Interviewer: How does a binder grip a stretch of beta strands where small nonpolar patches lie among lysine, arginine and acidic side chains? Covering the patches can also strip water from the charges. That is the problem this site on YigI, a bacterial medium/long-chain acyl-CoA thioesterase, poses for a nanobody.

The target sequence is: MQLELTQERLDFLEKDFRRGFIEFCGFEVLKAGKGIFASTLKIGDNHKTQDNFIHAGVIATMSDHTAGYAAYTLVPDRKRILSIEFKINFLKPAYGHALRCSSEIISQGKQIIVAQSTVFDIRDTHEKMVSRSTITLMVIDAAKLETKN

The starting nanobody is: QVQLVESGGGLVQAGDSLTLSCAASGRTSSIYAMGWFRQHPGKEREFVASIDLKIDYTYYADSVKGRFTISRDDVKNMVYLQMNSLKPEDTAVYYCAAIIYTGGPRNYLNPDYWGQGTQVTVSS

A model of the two together, with the target as the first chain:
């Protein structure tokens, strides 16, 4: 009951997730909830390396963006979430027909949020963890990002 | 909580076609994938087909590939199994199954929710 997100906020975050570069890549929202966010990606040729593996940049983008939106579920809409840094470990090659990312908040302070992202490679009837990352995020007022063009 | 209700089972002859339906209700927005399993007398349930609802990916057991088709209707929260060219070895109780999203890895062969099952009998 307490600390629940409104459905209107969740609906907004799901739409906001899929804009610009993320929409170009084809990422989709799988789930959004308090301190959690999940995304998925159907793999096409444009996501692959010359050796037919899923490009590490795709996995890194998925990890960072999904974590940012997990943090968005914990702050009011007047705030913005910016990535400061993250470390990603690529644990296994990815070559499945889809990816799934699960992100959750590990620690929340007033200005610093730490999230974890895990990416799974989807292969027929099973999933394989292919990366794990820790993302440090900063909470700032949206007004600080509004600059004259 | 998710509830699954199968329908469409029955007695048919070899070579016939049959369509199974599965209606999902409850917290259906949490469902990640749905599928069909079957259980032959005295055997464990075996995988038949699955569909990933977000990316629309389908997968079939080798024994039914080319004969069975899984499909869905998101408006009605329905999943279907079209079974063509039925054989006596297809005789089984067919179960609808659902996998809900969690944070960890999923094994599509270990679903979270099951229907009650519907009997399909194929006579020679």
């Amino acid at each position: 009951m307490q600390l629940e997100l409104t459905q209107e906020r969740l609906d907004f975050l799901e739409k906001d997730f899929r804009r610009g570069f993320i929409e170009f890549c084809g990422f989709e929202v799988l789930k959004a909830g308090k301190g959690i966010f999940a995304s998925t990606l159907k793999i096409g040729d444009n996501h692959k390396t010359q050796d037919n593996f899923i490009h590490a940049g795709v996995i890194a983008t998925m990890s960072d963006h999904t974590a940012g939106y997990a943090a968005y579920t914990l702050v009011p809409d007047r705030k913005r979430i910016l990535s400061i840094e993250f470390k990603i470990n690529f644990l296994k090659p990815a070559y499945g027909h889809a990816l799934r990312c699960s992100s959750e908040i590990i620690s929340q302070g007033k200005q610093i949020i730490v999230a974890q992202s895990t990416v799974f490679d989807i292969r027929d009837t099973h999933e394989k963890m292919v990366s794990r990352s820790t993302i440090t995020l900063m909470v700032i007022d949206a007004a600080k990002l509004e600059t004259k063009n | 909580q998710v509830q699954l209700v199968e329908s469409g089972g029955g007695l048919v002859q070899a070579g016939d076609s049959l369509t199974l339906s599965c209606a999902a209700s409850g917290r259906t927005s949490s469902i990640y994938a749905m599928g069909w399993f079957r259980q032959h007398p005295g055997k464990e349930r075996e995988f038949v087909a699955s569909i990933d609802l977000k990316i629309d990916y389908t997968y079939y057991a080798d024994s039914v590939k080319g004969r069975f088709t899984i499909s869905r209707d998101d408006v009605k929260n329905m999943v279907y199994l079209q079974m063509n060219s039925l054989k006596p070895e297809d005789t089984a109780v067919y179960y609808c199954a659902a996998i809900i999203y969690t944070g960890g890895p999923r094994n599509y062969l270990n679903p979270d929710y099951w229907g009650q099952g519907t009997q399909v009998t194929v006579s020679s």

Designer: All structures and effects here come from computation, with outcomes judged by scoring the interface, and none from experiment. Numbering runs sequentially along each chain, without an antibody scheme. Each mutant is made from and compared with the reference, the best design so far.

Interviewer: What does K54Y do in the binder's CDR2 loop?

Designer: It ranks worse. Lys54 hydrogen-bonds to the backbone of target Val29 and lies against target Leu30 and Thr40. A rigid ring may be unable to do both jobs, but the mutant cannot be placed reliably, so its contacts are unknown.

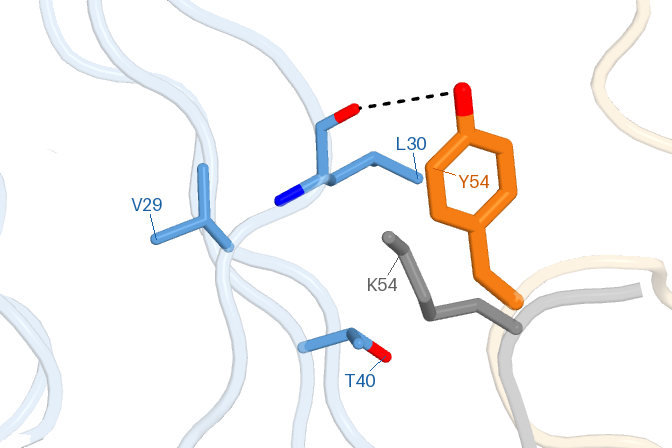
K54Y near target Val29, Leu30 and Thr40, with the old side chain gray, the new one orange and target residues blue. Dashes in these pictures mark polar contacts in a single prediction; some don't hold up in repeat predictions, and the text doesn't count them.

Interviewer: And K54H, with L109I in CDR3?

Designer: The pair is predicted to be deleterious. Histidine lacks lysine's reach, while isoleucine moves the branch point of a side chain that rests on target Thr125. With no trustworthy pose, I cannot divide the blame.

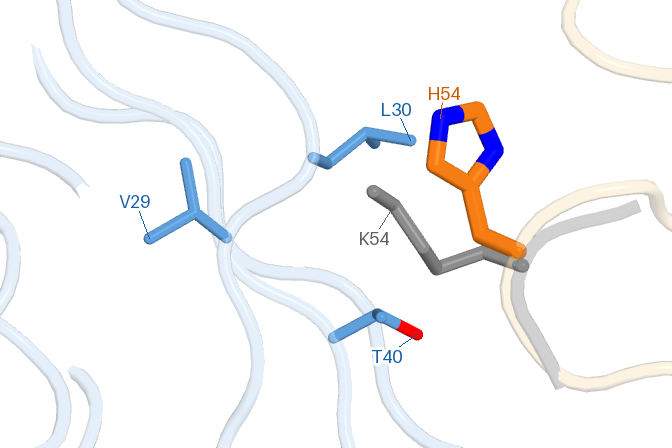
K54H beside target Val29, Leu30 and Thr40.

Interviewer: What about the neighbouring changes K54I and I55L?

Designer: That mutant is far inferior by the score. Isoleucine at 54 has no side-chain donor for the target backbone, and leucine reshapes the residue that meets target Lys42. Either could matter, and the binding geometry is uncertain.

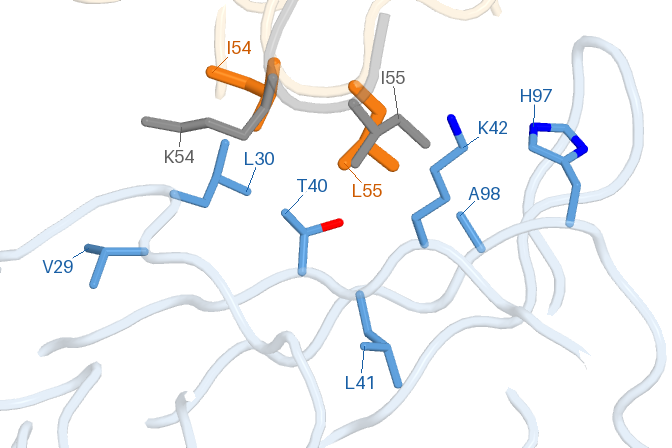
K54I and I55L with target Val29, Leu30, Thr40 and Lys42.

Interviewer: How do K54F and Y57W fare?

Designer: They rank far worse. In the reference, binder Tyr57 leans on target His97 and hydrogen-bonds to target Asp124. Removing both its hydroxyl and the lysine's amino group plausibly costs CDR2 its polar anchors, though no dependable pose shows this.

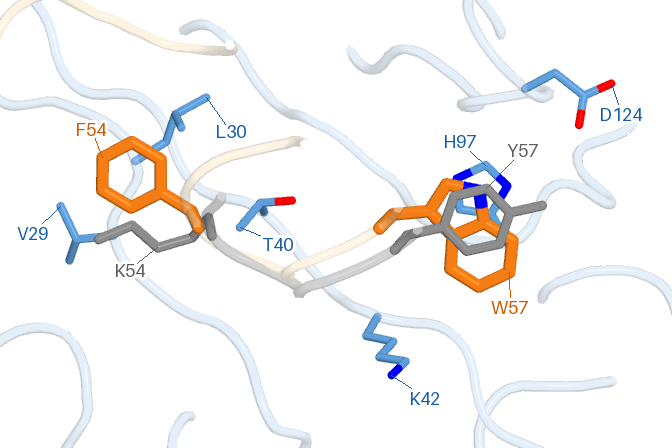
K54F and Y57W with target Val29, Leu30, His97 and Asp124.

Interviewer: And K54M, with G103W in CDR3?

Designer: This is inferior by the score, so the starting design remains the reference. Methionine is long and flexible like lysine but lacks its charged tip. Binder Gly103 only grazes target Arg100, Ser102 and Phe120, and where the tryptophan would settle is unresolved.

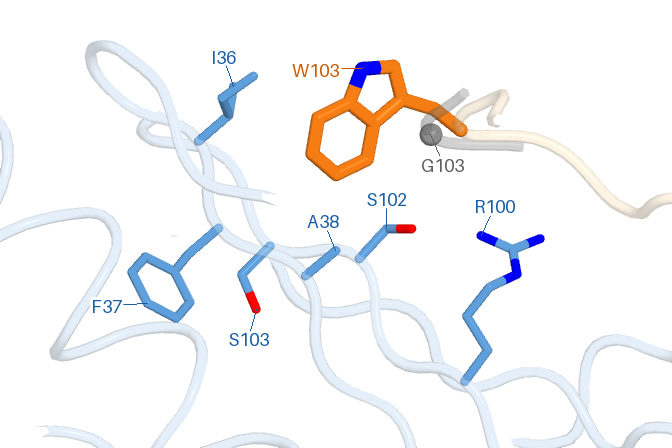
G103W near target Ile36, Phe37, Ala38, Arg100 and Ser102.

Interviewer: What happens with G103F and N107I?

Designer: The modelled interface improves, and both changes enter the reference. Where glycine offers almost nothing, Phe103 lies against target Lys31, Ala32, Ile36, Phe37 and Ala38. Ile107 finds no lasting contact, so covering this largely nonpolar patch is the likelier cause, though it is not isolated. The pose also shifts: binder Tyr101 gains hydrogen bonds to target Lys31 and Arg100, while binder Tyr57 loses its bond to Asp124.

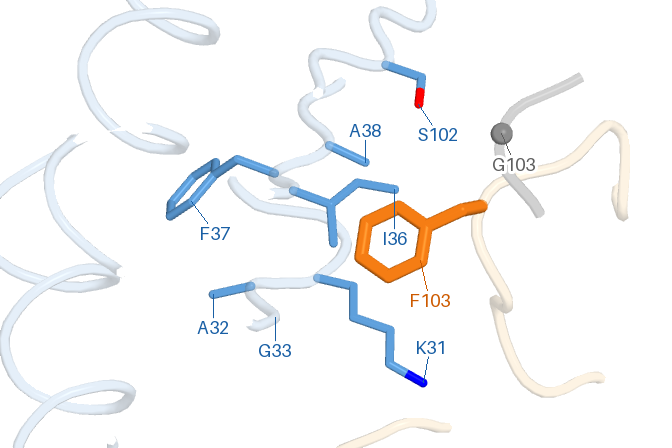
G103F with target Lys31, Ala32, Ile36, Phe37 and Ala38.

Interviewer: What do Y59F and I107L do?

Designer: Together they rank worse. In CDR2, Phe59 still sits against target Asp124 and Thr125, but lacks the hydroxyl that bonds Tyr59 to target His97. Leu107 reaches target His126, yet that added packing apparently does not make up for the losses.

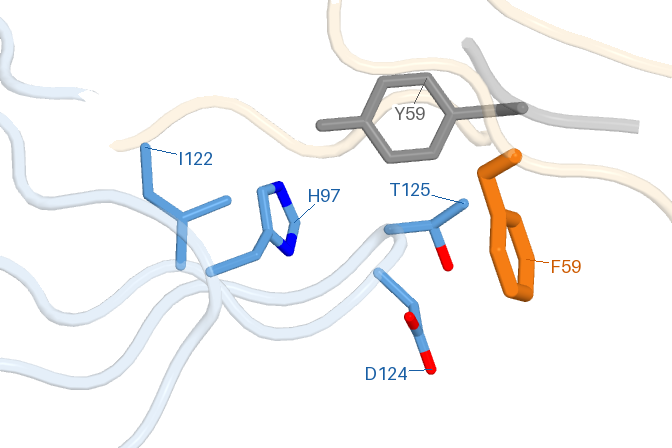
Y59F near target His97, Ile122, Asp124 and Thr125.

Interviewer: And A33I alone, in CDR1?

Designer: It is predicted to be beneficial and is carried forward. Neither side chain holds a steady contact with the target, so direct contacts do not explain the gain. The extra bulk may adjust nearby loops: binder Tyr32 regains target Arg100 and binder Lys54 regains target Thr40, although other contacts lapse, including the bond from Tyr59 to target His97.

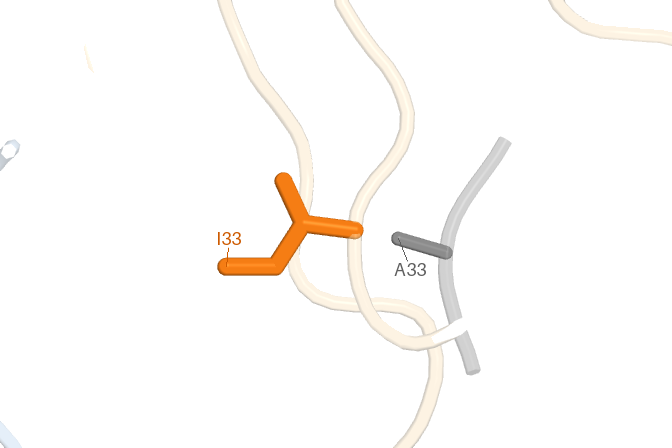
A33I, with no target residue close enough to draw.

Interviewer: How about T102N and R106L in CDR3?

Designer: This mutant is superior by the score and becomes the reference. Binder Thr102 bonds through its backbone to target Arg100, whereas Asn102 bonds to target Lys31. Leu106 keeps the backbone hydrogen bond to target Glu127 but now rests against Arg100. Removing a positive charge near that arginine and offering it a nonpolar surface may help, although the two changes are not separated.

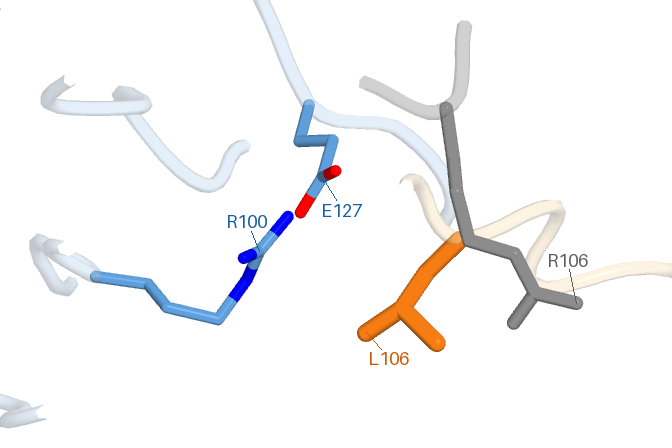
R106L with target Arg100 and Glu127.

Interviewer: What is the effect of Y101D?

Designer: The modelled interface deteriorates sharply. Binder Tyr101 spans target Leu30, Lys31, Ala38 and Arg100, with hydrogen bonds to both basic residues. Aspartate makes a salt bridge to Lys31 but gives up the others, and the pose shifts. I infer that matching a charge here cannot replace the ring's broad coverage.

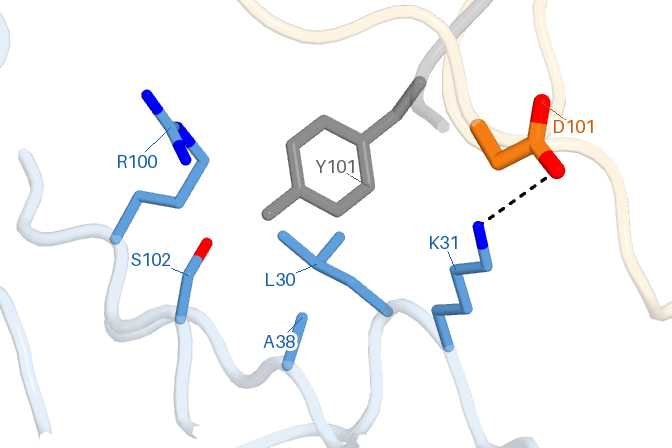
Y101D among target Leu30, Lys31, Ala38, Arg100 and Ser102.

Interviewer: And Y59H with L106R?

Designer: That combination ranks far worse. His59 keeps the packing against target Asp124 and Thr125, but the restored Arg106 only brushes target Arg100 and Glu127, without the backbone bond. Binder Asn102 also loses its bond to target Lys31. Repulsion between the arginines is plausible, though the histidine may contribute.

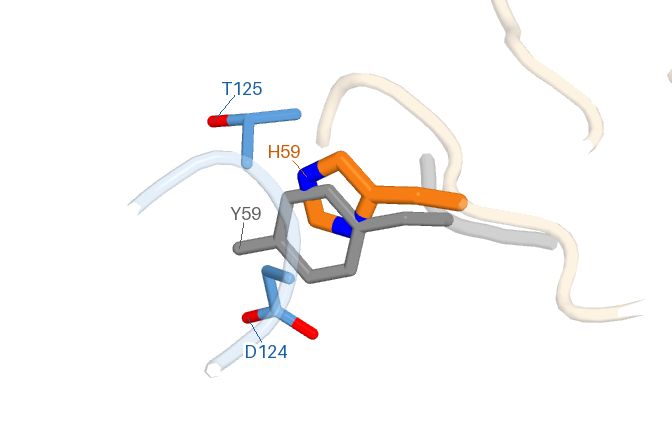
Y59H beside target Asp124 and Thr125.

Interviewer: What comes of P105T and Y108N?

Designer: They are predicted to be strongly deleterious. Binder position 105 hardly meets the target with either residue. Tyr108, however, stretches across target Ile122, Thr125, His126 and Glu127, hydrogen-bonding to the last, while Asn108 holds none of them. Asparagine is probably too short, and losing proline may also loosen CDR3.

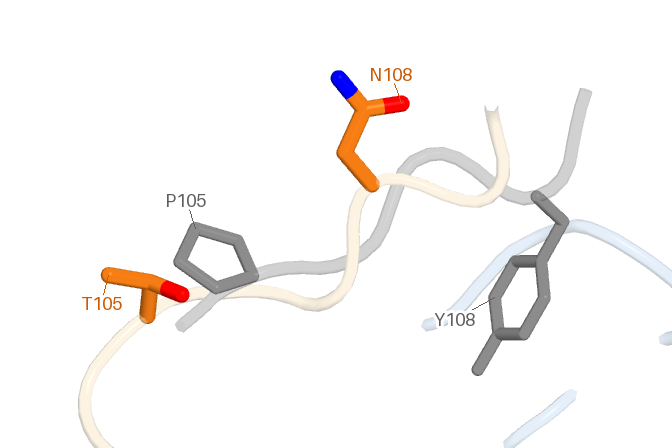
P105T and Y108N, with the old binder laid onto the new pose.

Interviewer: How does K54L with L109Y compare?

Designer: By the score, it is inferior. Leu54 contacts target Glu28, Leu30 and Thr40 but cannot supply lysine's bond to the Val29 backbone. Tyr109 trades packing for a hydrogen bond to target Thr125, while its neighbour Tyr108 loses its contact with target His126 and its bond to Glu127. The cost could arise at either site.

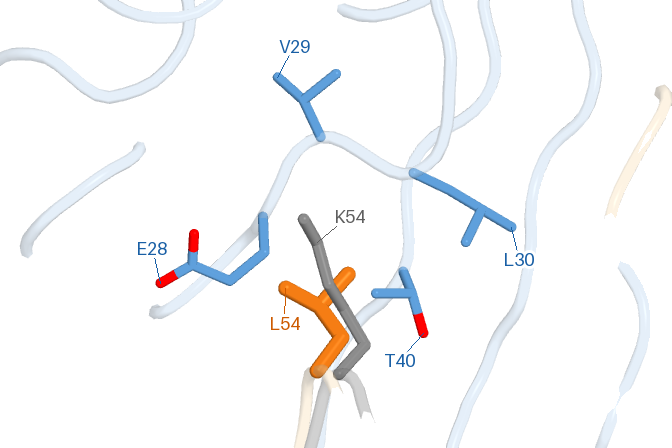
K54L with target Glu28, Val29, Leu30 and Thr40.

Interviewer: What about Y57H and Y108L?

Designer: The modelled interface deteriorates. His57 stays against target His97 but lacks the bond to Asp124, which Tyr57 makes again in this reference. Leu108 retains only target Thr125, suggesting that a smaller nonpolar side chain covers too little of that loop.

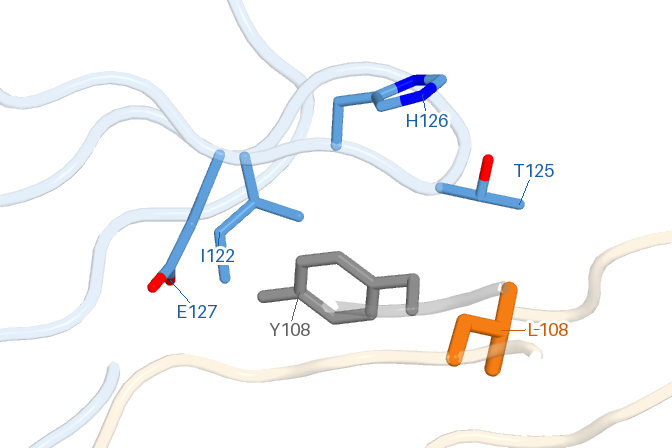
Y108L near target Ile122, Thr125, His126 and Glu127.

Interviewer: And Y59F together with L106F?

Designer: The mutant ranks worse. Phe59 preserves tyrosine's packing, but Phe106 loses both the contact with target Arg100 and the backbone bond to target Glu127. Farther away, binder Lys54 loses its hydrogen bond. A ring may fit less well than leucine at 106, though I cannot clear the change at 59.

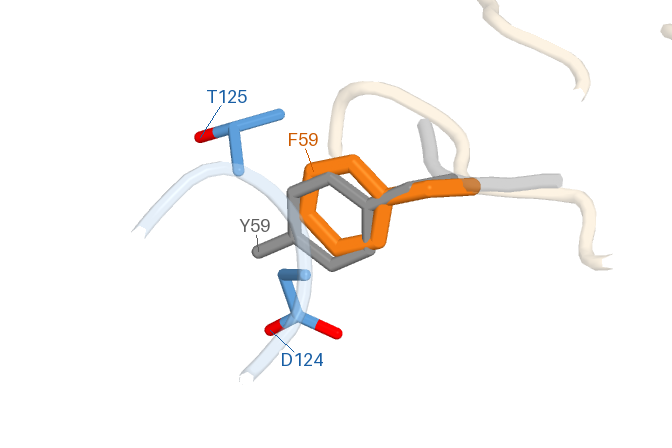
Y59F with target Asp124 and Thr125.

Interviewer: What follows from Y32A and Y101V?

Designer: The result is far inferior by the score. In CDR1, binder Tyr32 touches target Leu30, which alanine no longer does. Val101 keeps target Leu30 and Lys31 but loses Ala38, Arg100 and the tyrosine's hydrogen bonds. Shrinking both rings probably leaves these strands poorly covered.

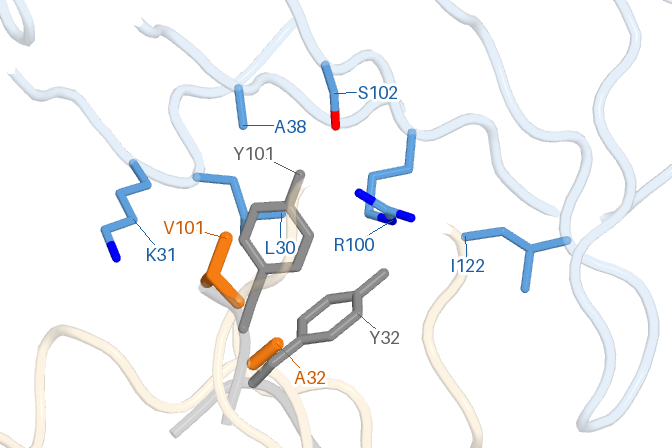
Y32A and Y101V near target Leu30, Lys31, Ala38 and Arg100.

Interviewer: And Y108A by itself?

Designer: It is predicted to be deleterious. Alanine keeps none of tyrosine's contacts with target Ile122 and Thr125 through Glu127, and binder Phe47 and Leu109 both come away from Thr125. This single change shows that the tyrosine matters in the model, perhaps partly by positioning its neighbours.

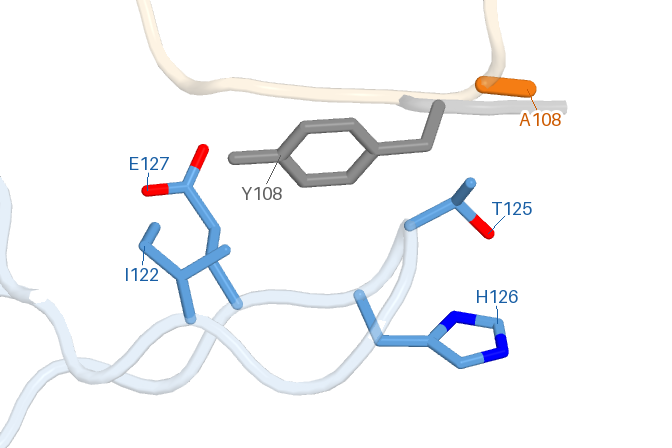
Y108A with target Ile122, Thr125, His126 and Glu127.

Interviewer: Which design is best overall?

Designer: The one carrying A33I, T102N, G103F, R106L and N107I. It ranks far better than the start, and its predicted interface is moderately confident. Whether it really binds is unknown.

Its sequence is: QVQLVESGGGLVQAGDSLTLSCAASGRTSSIYIMGWFRQHPGKEREFVASIDLKIDYTYYADSVKGRFTISRDDVKNMVYLQMNSLKPEDTAVYYCAAIIYNFGPLIYLNPDYWGQGTQVTVSS

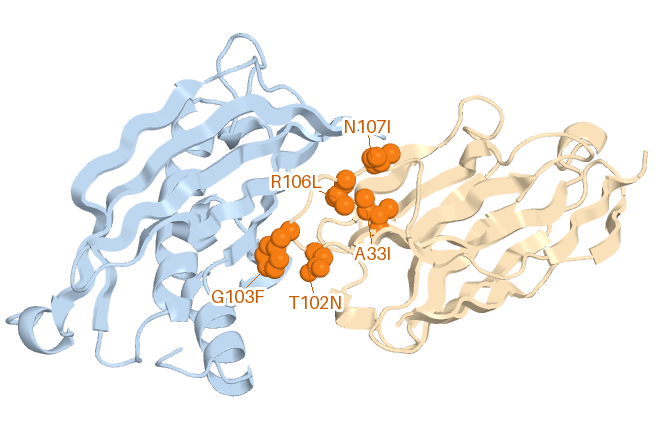
The final complex, with the target pale blue, the binder pale orange and side chains that differ from the start as orange spheres.

Interviewer: So what does this target want from a binder?

Designer: The predictions favor broad aromatic coverage from CDR3, supported by hydrogen bonds. That means Tyr101 across target Leu30, Lys31, Ala38 and Arg100, and Tyr108 along the loop around target Thr125, both backed by single changes. Paired changes support Phe103 on the patch around target Ile36, Asn102 bonding to target Lys31, and leucine at 106 beside target Arg100. Binder Ile33 seems to help indirectly, while Ile107 has no demonstrated role.

In CDR2, they favor keeping Tyr57 and Tyr59 near target Asp124, and Lys54 as a long donor to the target backbone. Every mutant replacing that lysine ranks worse, although most carry another change and lack a reliable pose. The predictions argue against shrinking the interface tyrosines, putting arginine or phenylalanine at 106, and trading the ring at 101 for a salt bridge.